# Reading a Nanobody Interface on a PadR Family Regulator

The target is a PadR family transcriptional regulator from unclassified Nonlabens, shown here as a sequence that may be one domain of it; the binder is a nanobody.

Target sequence: MSNNQLYRGSLTTIILRLLEQEGKMYGYEITQKVKEITGGRMDIKEGALYPSLHKLQTEGHLTVAAEKVENRIRKYYSLTPQGKKQTLTMLSELREYMENMQAITNPKLAF

Starting design, the first template: EVQLVESGGGVVQPGGSLRLSCAASGSISSFDIMAWYRQAPGKQRELVALIIDNGTTTSADSVKGRFTISRVNAKDTVYLQMNSLRPEDTALYYCYMLKDRIINDEEYWGQGTLVTVSS

Computed backbone of the complex, before any changes:
Amino acid sequence: MSNNQLYRGSLTTIILRLLEQEGKMYGYEITQKVKEITGGRMDIKEGALYPSLHKLQTEGHLTVAAEKVENRIRKYYSLTPQGKKQTLTMLSELREYMENMQAITNPKLAF
Amino acid sequence: EVQLVESGGGVVQPGGSLRLSCAASGSISSFDIMAWYRQAPGKQRELVALIIDNGTTTSADSVKGRFTISRVNAKDTVYLQMNSLRPEDTALYYCYMLKDRIINDEEYWGQGTLVTVSS
Repeated sequence: MSNNQLYRGSLTTIILRLLEQEGKMYGYEITQKVKEITGGRMDIKEGALYPSLHKLQTEGHLTVAAEKVENRIRKYYSLTPQGKKQTLTMLSELREYMENMQAITNPKLAF
Repeated sequence: EVQLVESGGGVVQPGGSLRLSCAASGSISSFDIMAWYRQAPGKQRELVALIIDNGTTTSADSVKGRFTISRVNAKDTVYLQMNSLRPEDTALYYCYMLKDRIINDEEYWGQGTLVTVSS
């Protein structure tokens, strides 16, 4: 599946899920982790990533901190308590969506 | 390309105050991190204070309680209010701004403004 519209609808959920599992991440780590998990099938571009991060931050789901990494500063993202709650909600909604789509697209539907 | 121009440096006596300004040629609301660094003669450049795009600030221990970073997005300007200045605060102060990118971070530095604290 390489339809960017399908993946765009899931990107905020993916970000929240990764942060819930990893604790804190900066933007590059998020893209690398998704690429690793999906065997290279999903390569998030910064044009999609950073608007999604800013949206989640503005909505109060992410908190940010600056940390020195080697010889420069990076911005790390982590979940707020609201963001943790939102992660559970979005995963539940995604699971329901997948169940519904599986039911609708089942090739062995009885007549 | 964004250019950063610092101002407000000068000579001041111990215990005095200065306010540094950093005017950006573009919108500062697009930056992830804005900061002030300083470099004293013969020393390594060090972080003084930073502000993240959500408004959270952090200061170095050596200036905590004395220096305050702030910004006004409508003016595309970042400030450093320096109070209770000491001779060890003498340094060239640099404005710094960063856009976090996947491949190459976009880092912007000003040319510096000199602060001298002497009696």

The structures and binding effects below are all computed, not measured; plausible as they may be, they are only predictions.

## The CDR3 tip and its neighbors in CDR1 and CDR2

Q: Does D53S + I102L + I103L disrupt the binder's predicted association with the target?

A: Yes, association is predicted to be disrupted, and the template stays as it was. In CDR2, the binder's D53 lies against target K75 and forms a salt bridge with it. In CDR3, I102 sits among target Y28, T31, E46, L49 and Y50, with its backbone hydrogen-bonded to E46, while I103 only grazes E46. The mutant's modelled pose is too uncertain to show what replaces these contacts. Serine has no charge to offer K75, which probably hurts, but with three edits made together the blame can't be assigned.

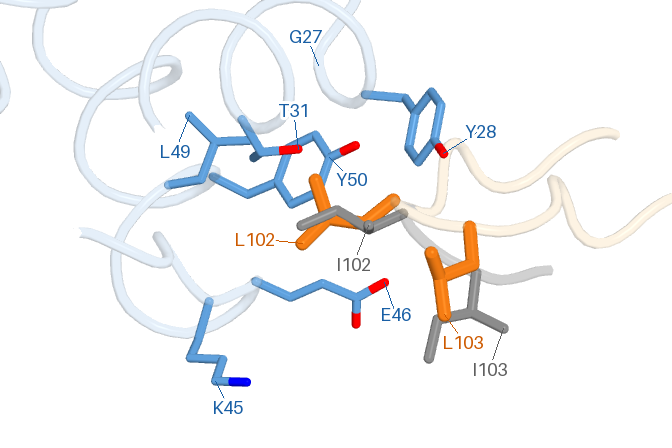
Close-up of I102L + I103L, with the old side chains gray, the new ones orange and target residues G27, Y28, T31, K45, E46, L49 and Y50 blue. Dashes in these pictures mark polar contacts in a single prediction; the description keeps to bonds found in a majority of the models.

Q: Is I52W + I102H a gain-of-affinity substitution, as predicted?

A: No, it is predicted to reduce affinity, so the template is unchanged. I52, in CDR2, rests on target V64, A65 and A66, a nonpolar stretch of strand. I102 holds the CDR3 position just described. No reliable pose emerges for W52 or H102. Histidine is more polar than isoleucine and may suit the mostly nonpolar surroundings of I102 less well, though the bulky tryptophan could equally be at fault.

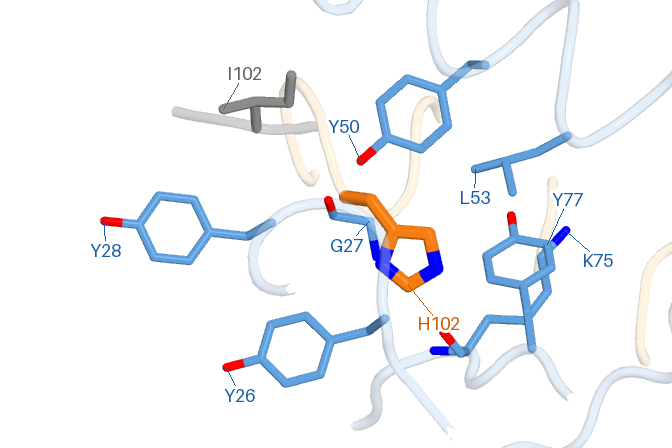
Close-up of I102H, laid onto the earlier design's pose, with target residues Y26, G27, Y28, Y50, L53, K75 and Y77.

Q: I'd welcome your opinion on whether I33F pushes the predicted affinity of the binder up or down.

A: Down, according to the prediction, and the template stands. I33 is a CDR1 residue whose side chain lies against target I73. Where F33 would settle is not modelled with confidence. Both side chains are nonpolar, so the likelier problem is size: the larger ring may not fit where isoleucine does. As this is a single edit, the predicted loss belongs to it alone.

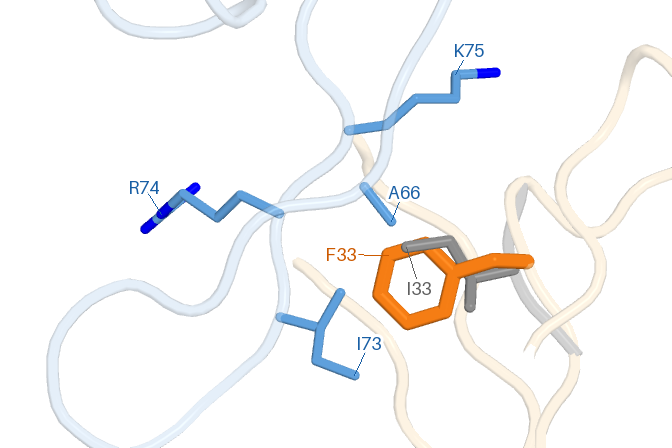
Close-up of I33F, laid onto the earlier design's pose, with target residues A66, I73, R74 and K75.

Q: True or false: relative to the template, D53S + I102H + D105K would be predicted to favor binding to the target.

A: False; it is predicted to disfavor binding, and none of the edits is kept. D53 pairs with target K75, and I102 fills its place among the helix residues. D105, in CDR3, lies against target R72 and forms salt bridges with both R72 and R74. The mutant's own contacts can't be read with confidence. Lysine at 105 would put a positive charge where two arginines wait, a likely source of repulsion, but the three edits are not separated.

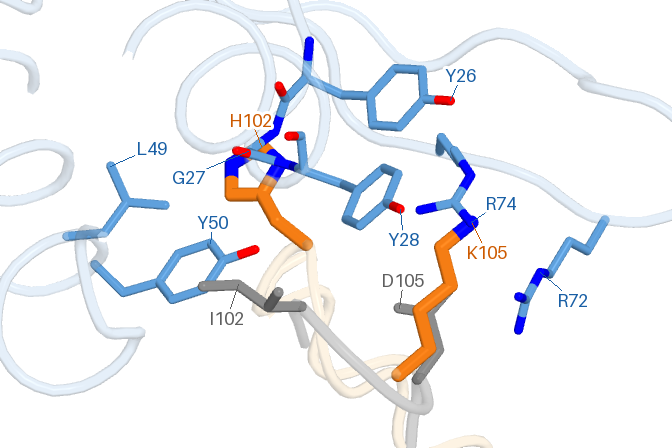
Close-up of I102H + D105K, laid onto the earlier design's pose, with target residues Y26, G27, Y28, L49, Y50, R72 and R74.

## The charged rim and the nonpolar patch

Q: Does D32R + L50S disrupt the binder's predicted association with the target?

A: Yes, the model expects association to be disrupted, and the template carries on unaltered. D32, in CDR1, forms a salt bridge with target K75. L50, in CDR2, covers target A66 and I73. The mutant yields no pose firm enough to compare. Arginine at 32 would face K75 with a like charge, which probably counts against it; losing leucine's nonpolar bulk at 50 can't be ruled out as a cause.

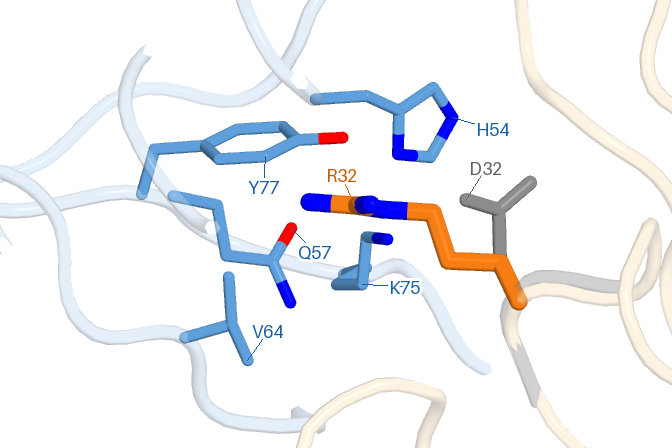
Close-up of D32R, laid onto the earlier design's pose, with target residues H54, Q57, V64, K75 and Y77.

Q: Is D100S + R101L a gain-of-affinity substitution, as predicted?

A: No, predicted affinity falls, and the template is retained. These neighbors in CDR3 serve opposite charges: D100 touches target Y50 and forms a salt bridge with R74, while R101 forms one with E46. The new side chains have no dependable modelled position. Neither carries a charge, so both salt bridges would be given up, a reasonable suspect for the loss, with the share of each edit unknown.

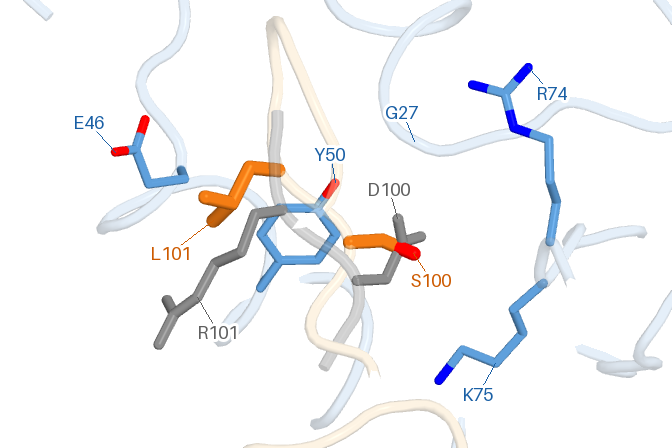
Close-up of D100S + R101L, with target residues G27, E46, Y50, R74 and K75.

Q: I'd welcome your opinion on whether I33V + R101P pushes the predicted affinity of the binder up or down.

A: Down, the prediction says, so the template remains. I33 lies against target I73, and R101 pairs with target E46. Once more the mutant's placement is too unsure to describe. Valine is only a little smaller than isoleucine and still nonpolar, whereas proline can offer E46 neither a charge nor a side-chain hydrogen bond. That makes R101P the easier edit to suspect, but not a proven cause.

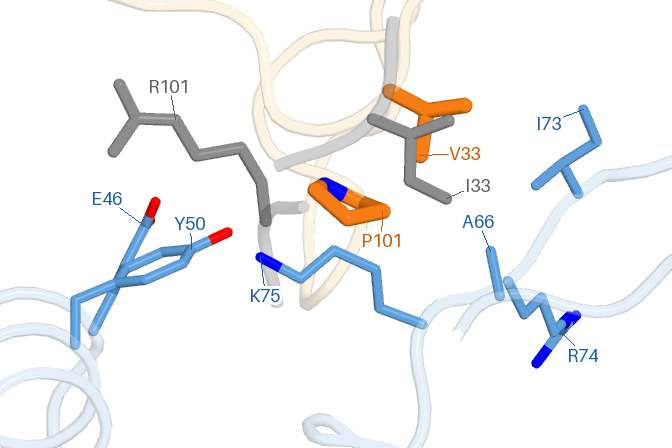
Close-up of I33V + R101P, with target residues E46, Y50, A66, I73, R74 and K75.

## The length of CDR3

Q: True or false: relative to the template, L98M + R101S + I103S would be predicted to favor binding to the target.

A: True, by prediction, and this mutant becomes the template with all three edits. M98 makes slight contact with target I73 and K75, where L98 grazed I73 alone. S101 exchanges arginine's salt bridge with E46 for a hydrogen bond to it, and its backbone bonds to Y50. S103 gives up the faint contact I103 had with E46. Elsewhere, I33 now reaches A66. The hydrogen bonds of S101 may make up for the lost salt bridge, but no single edit can claim the gain.

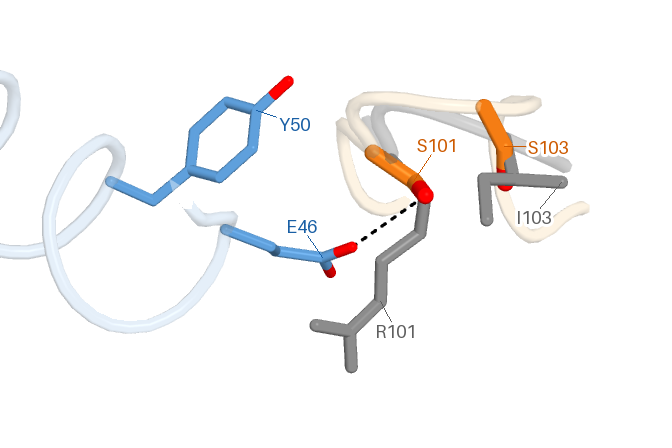
Close-up of R101S + I103S, with target residues E46 and Y50.

Q: Does D100L + E107G disrupt the binder's predicted association with the target?

A: Yes, association is predicted to be strongly disrupted, and the template keeps D100 and E107. In the template, D100 rests on target Y50, and E107, near the end of CDR3, lightly touches R72. Neither replacement is placed reliably. Both edits remove negative charge from a loop facing the target's basic strand, a likely handicap, though the pair can't be split.

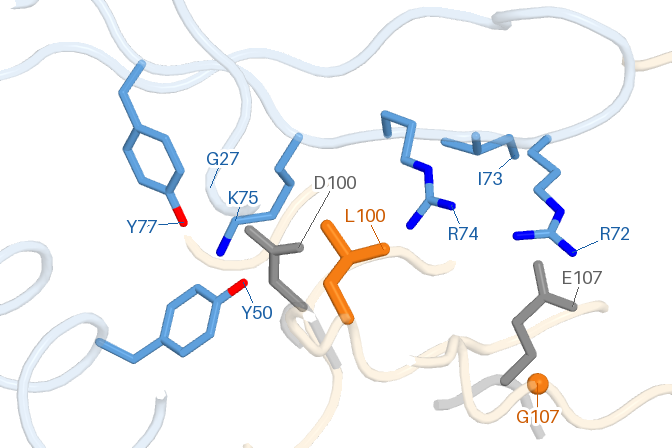
Close-up of D100L + E107G, with target residues G27, Y50, R72, I73, R74, K75 and Y77.

Q: Is L50S + S101T a gain-of-affinity substitution, as predicted?

A: No, it is predicted to reduce affinity, and the template is not replaced. Here the mutant can be compared directly. L50 covers target A66, but S50 only brushes I73. T101 rests on E46 without the hydrogen bonds S101 made to E46 and Y50. I33 also loses A66, and I52 loses K75. Serine is probably too small and polar for the nonpolar spot under L50, though T101 may share the blame.

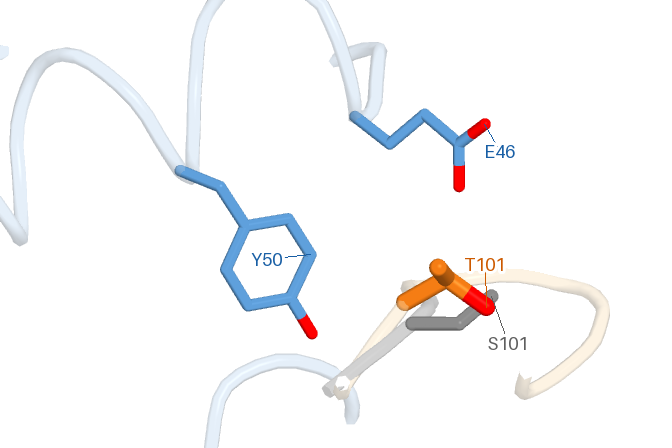
Close-up of S101T, with target residues E46 and Y50.

## Position 102 against the target's helices

Q: I'd welcome your opinion on whether I102N pushes the predicted affinity of the binder up or down.

A: Down, and by a large predicted margin; the template keeps I102. That isoleucine now lies against target T31, K45 and E46. N102 has no trustworthy pose. Asparagine replaces a nonpolar side chain with a polar one, which probably costs contact here. With only one edit, the predicted drop is its own.

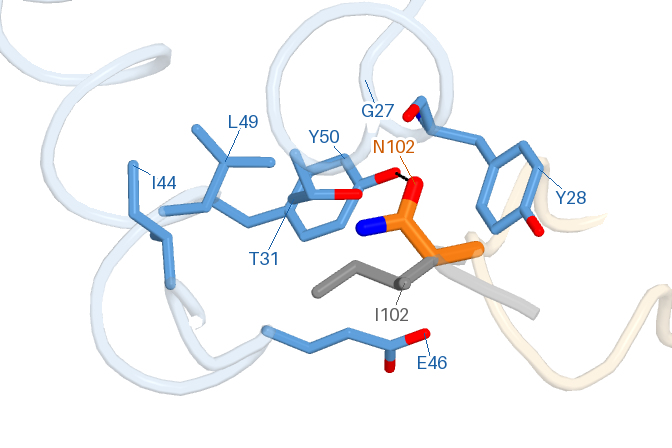
Close-up of I102N, with target residues G27, Y28, T31, I44, E46, L49 and Y50.

Q: True or false: relative to the template, I102Y + E107D would be predicted to favor binding to the target.

A: False; it is predicted to disfavor binding, and the template is kept. Yet Y102 looks well placed: it holds T31, K45 and E46, adds Y28, L49 and Y50, and hydrogen-bonds to the backbone of I44, while its own backbone bonds to E46. D107 forms a salt bridge with R72. Against that, I33 loses A66 and I52 loses K75. These contacts don't readily explain the result.

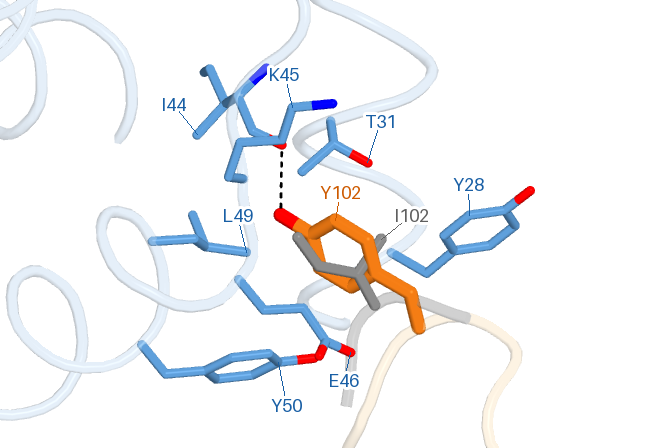
Close-up of I102Y, with target residues Y28, T31, I44, K45, E46, L49 and Y50.

Q: Does I102F + N104Y disrupt the binder's predicted association with the target?

A: No, association is predicted to be promoted, and both edits enter the template. F102 touches target Y28, T31, K45, E46, L49 and Y50, with a backbone hydrogen bond to E46. Y104 lies against R72 and R74 and hydrogen-bonds to R74, where N104 merely grazed R72. I33 loses A66, and S101 its hydrogen bond to E46. Tyrosine's ring and hydroxyl may suit the arginines. F102 may help too, but Y102 reached the same residues in a losing mutant, so wide contact alone is no guarantee.

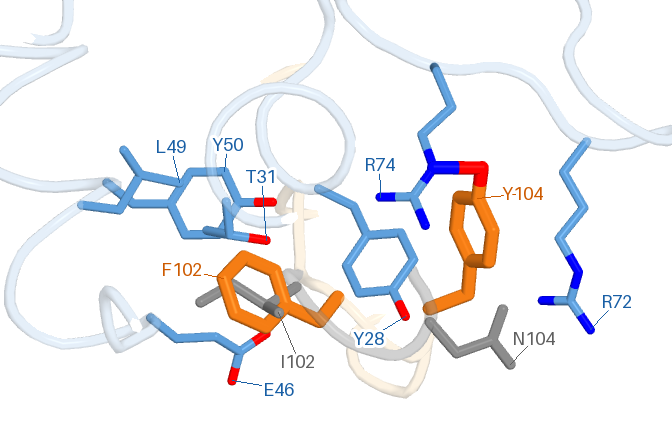
Close-up of I102F + N104Y, with target residues Y28, T31, E46, L49, Y50, R72 and R74.

## The CDR2 floor and the flanks of CDR3

Q: Is L50I + S101N a gain-of-affinity substitution, as predicted?

A: No, predicted affinity drops sharply, and the template stays put. I50 keeps L50's contacts with target A66 and I73, while N101 loses the light touch S101 had on E46 and Y50. D105 gains salt bridges with R72 and R74, and I33 reaches R74. But D32 loses a hydrogen bond to H54, D53 loses one to Q57, and N54 leaves V64. Those lost polar contacts may outweigh the gains; which edit causes them is unclear.

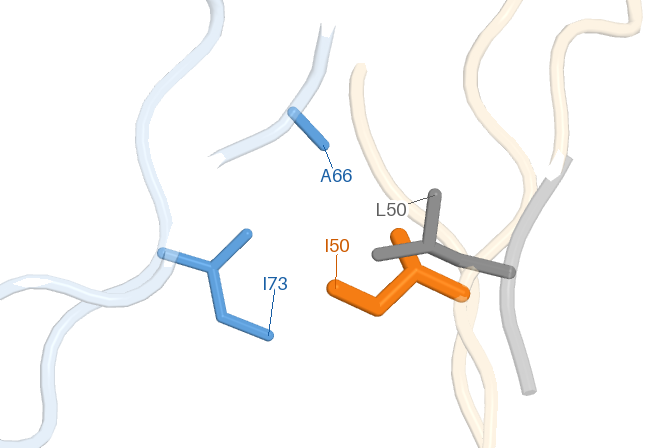
Close-up of L50I, with target residues A66 and I73.

Q: I'd welcome your opinion on whether D32I + D53W + S103D pushes the predicted affinity of the binder up or down.

A: Down, with a large predicted loss, so the template is untouched. D32 hydrogen-bonds to target H54 and D53 to Q57, and both form salt bridges with K75. S103 barely meets E46 and R72. The mutant's contacts can't be trusted. Isoleucine and tryptophan both leave K75 without its acidic partners, a likely reason, though D103 may contribute.

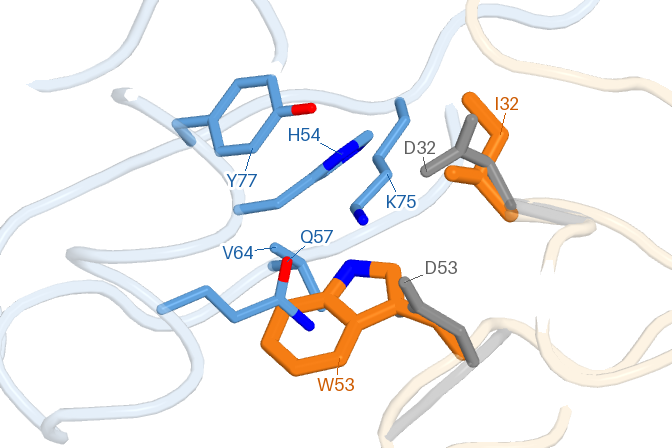
Close-up of D32I + D53W, laid onto the earlier design's pose, with target residues H54, Q57, V64, K75 and Y77.

Q: True or false: relative to the template, S103L would be predicted to favor binding to the target.

A: True, by prediction, and L103 joins the template. The contacts don't explain why: L103 touches E46 and R72 as faintly as S103 did, and D105 now sits near E46, a pairing of like charges that should not help. Since the edit stands alone, the predicted gain is its own. Leucine at 103 also appeared in the very first mutant, whose loss therefore need not have come from it.

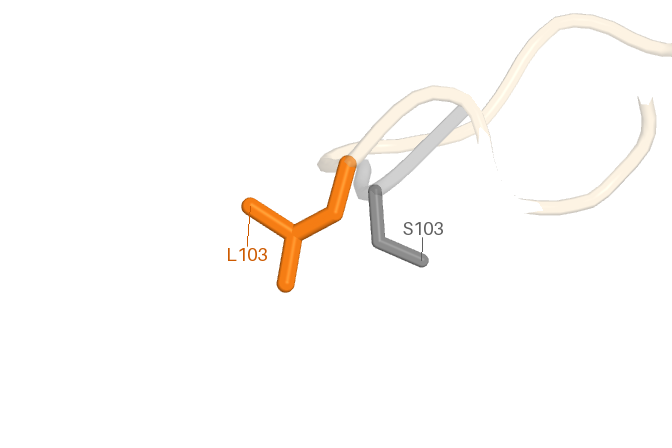
Close-up of S103L, where no target residue is close enough to be drawn.

Q: Does D100S + S101N + Y104W disrupt the binder's predicted association with the target?

A: Yes, association is predicted to be severely disrupted, and the template holds. D100 touches target Y50 and forms a salt bridge with R74. S101 bonds to R74 through its backbone, and Y104 lies against R72 and R74 with a hydrogen bond to R74. None of the replacements has a confident position. Serine at 100 removes the charge facing R74, a plausible cost, but the three edits can't be told apart.

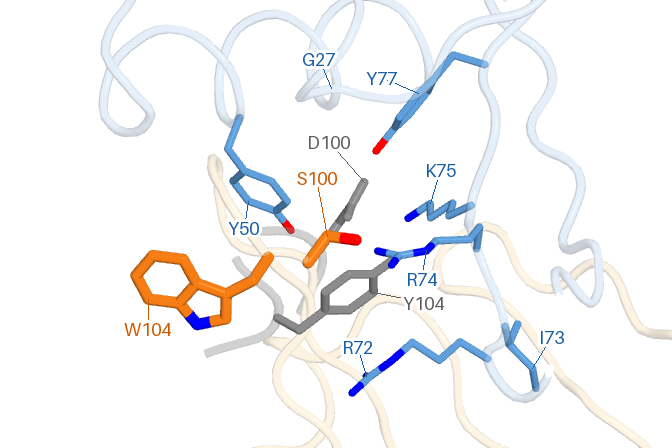
Close-up of D100S + S101N + Y104W, centered on positions 100 and 104, with target residues G27, Y50, R72, I73, R74, K75 and Y77.

## The whole interface

The best design is the last template, which differs from the start by L98M + R101S + I102F + I103L + N104Y. It is predicted to bind far better than the starting design, through an interface modelled with moderate confidence.

Best design: EVQLVESGGGVVQPGGSLRLSCAASGSISSFDIMAWYRQAPGKQRELVALIIDNGTTTSADSVKGRFTISRVNAKDTVYLQMNSLRPEDTALYYCYMMKDSFLYDEEYWGQGTLVTVSS

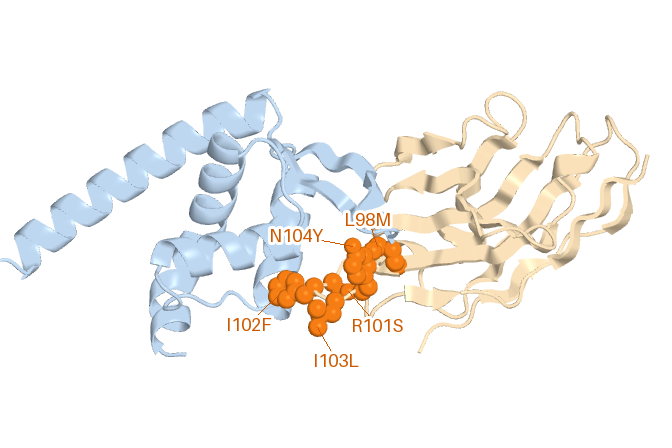
The whole final complex, with the target pale blue, the binder pale orange and the side chains that differ from the start shown as orange spheres.

## What this target wants from a binder

The predictions favor acids facing the target's basic strand. D32 and D53 meet K75, D100 meets R74, and E107 meets R72. Every mutant that replaces one of these is predicted to lose, even E107D, which keeps the charge, though always alongside other edits. Reversing a charge, as in D32R or D105K, looks especially unwise.

Beneath that rim, the target's A66 and I73 call for nonpolar side chains of the right size. I33F loses on its own, while L50 and I52 were changed only in combination, so their lesson is softer.

At 102, among the helix residues, the predictions favor a nonpolar side chain. Phenylalanine is in the best design, and asparagine alone is a large step down. Tyrosine's wide contacts did not rescue its mutant.

Position 101 seems to suit serine, with threonine and asparagine appearing only in losing mutants. Position 104 favors tyrosine beside R72 and R74. Leucine at 103 helps for reasons the contacts don't show, a reminder that a contact list is a guide and not a full account of predicted affinity.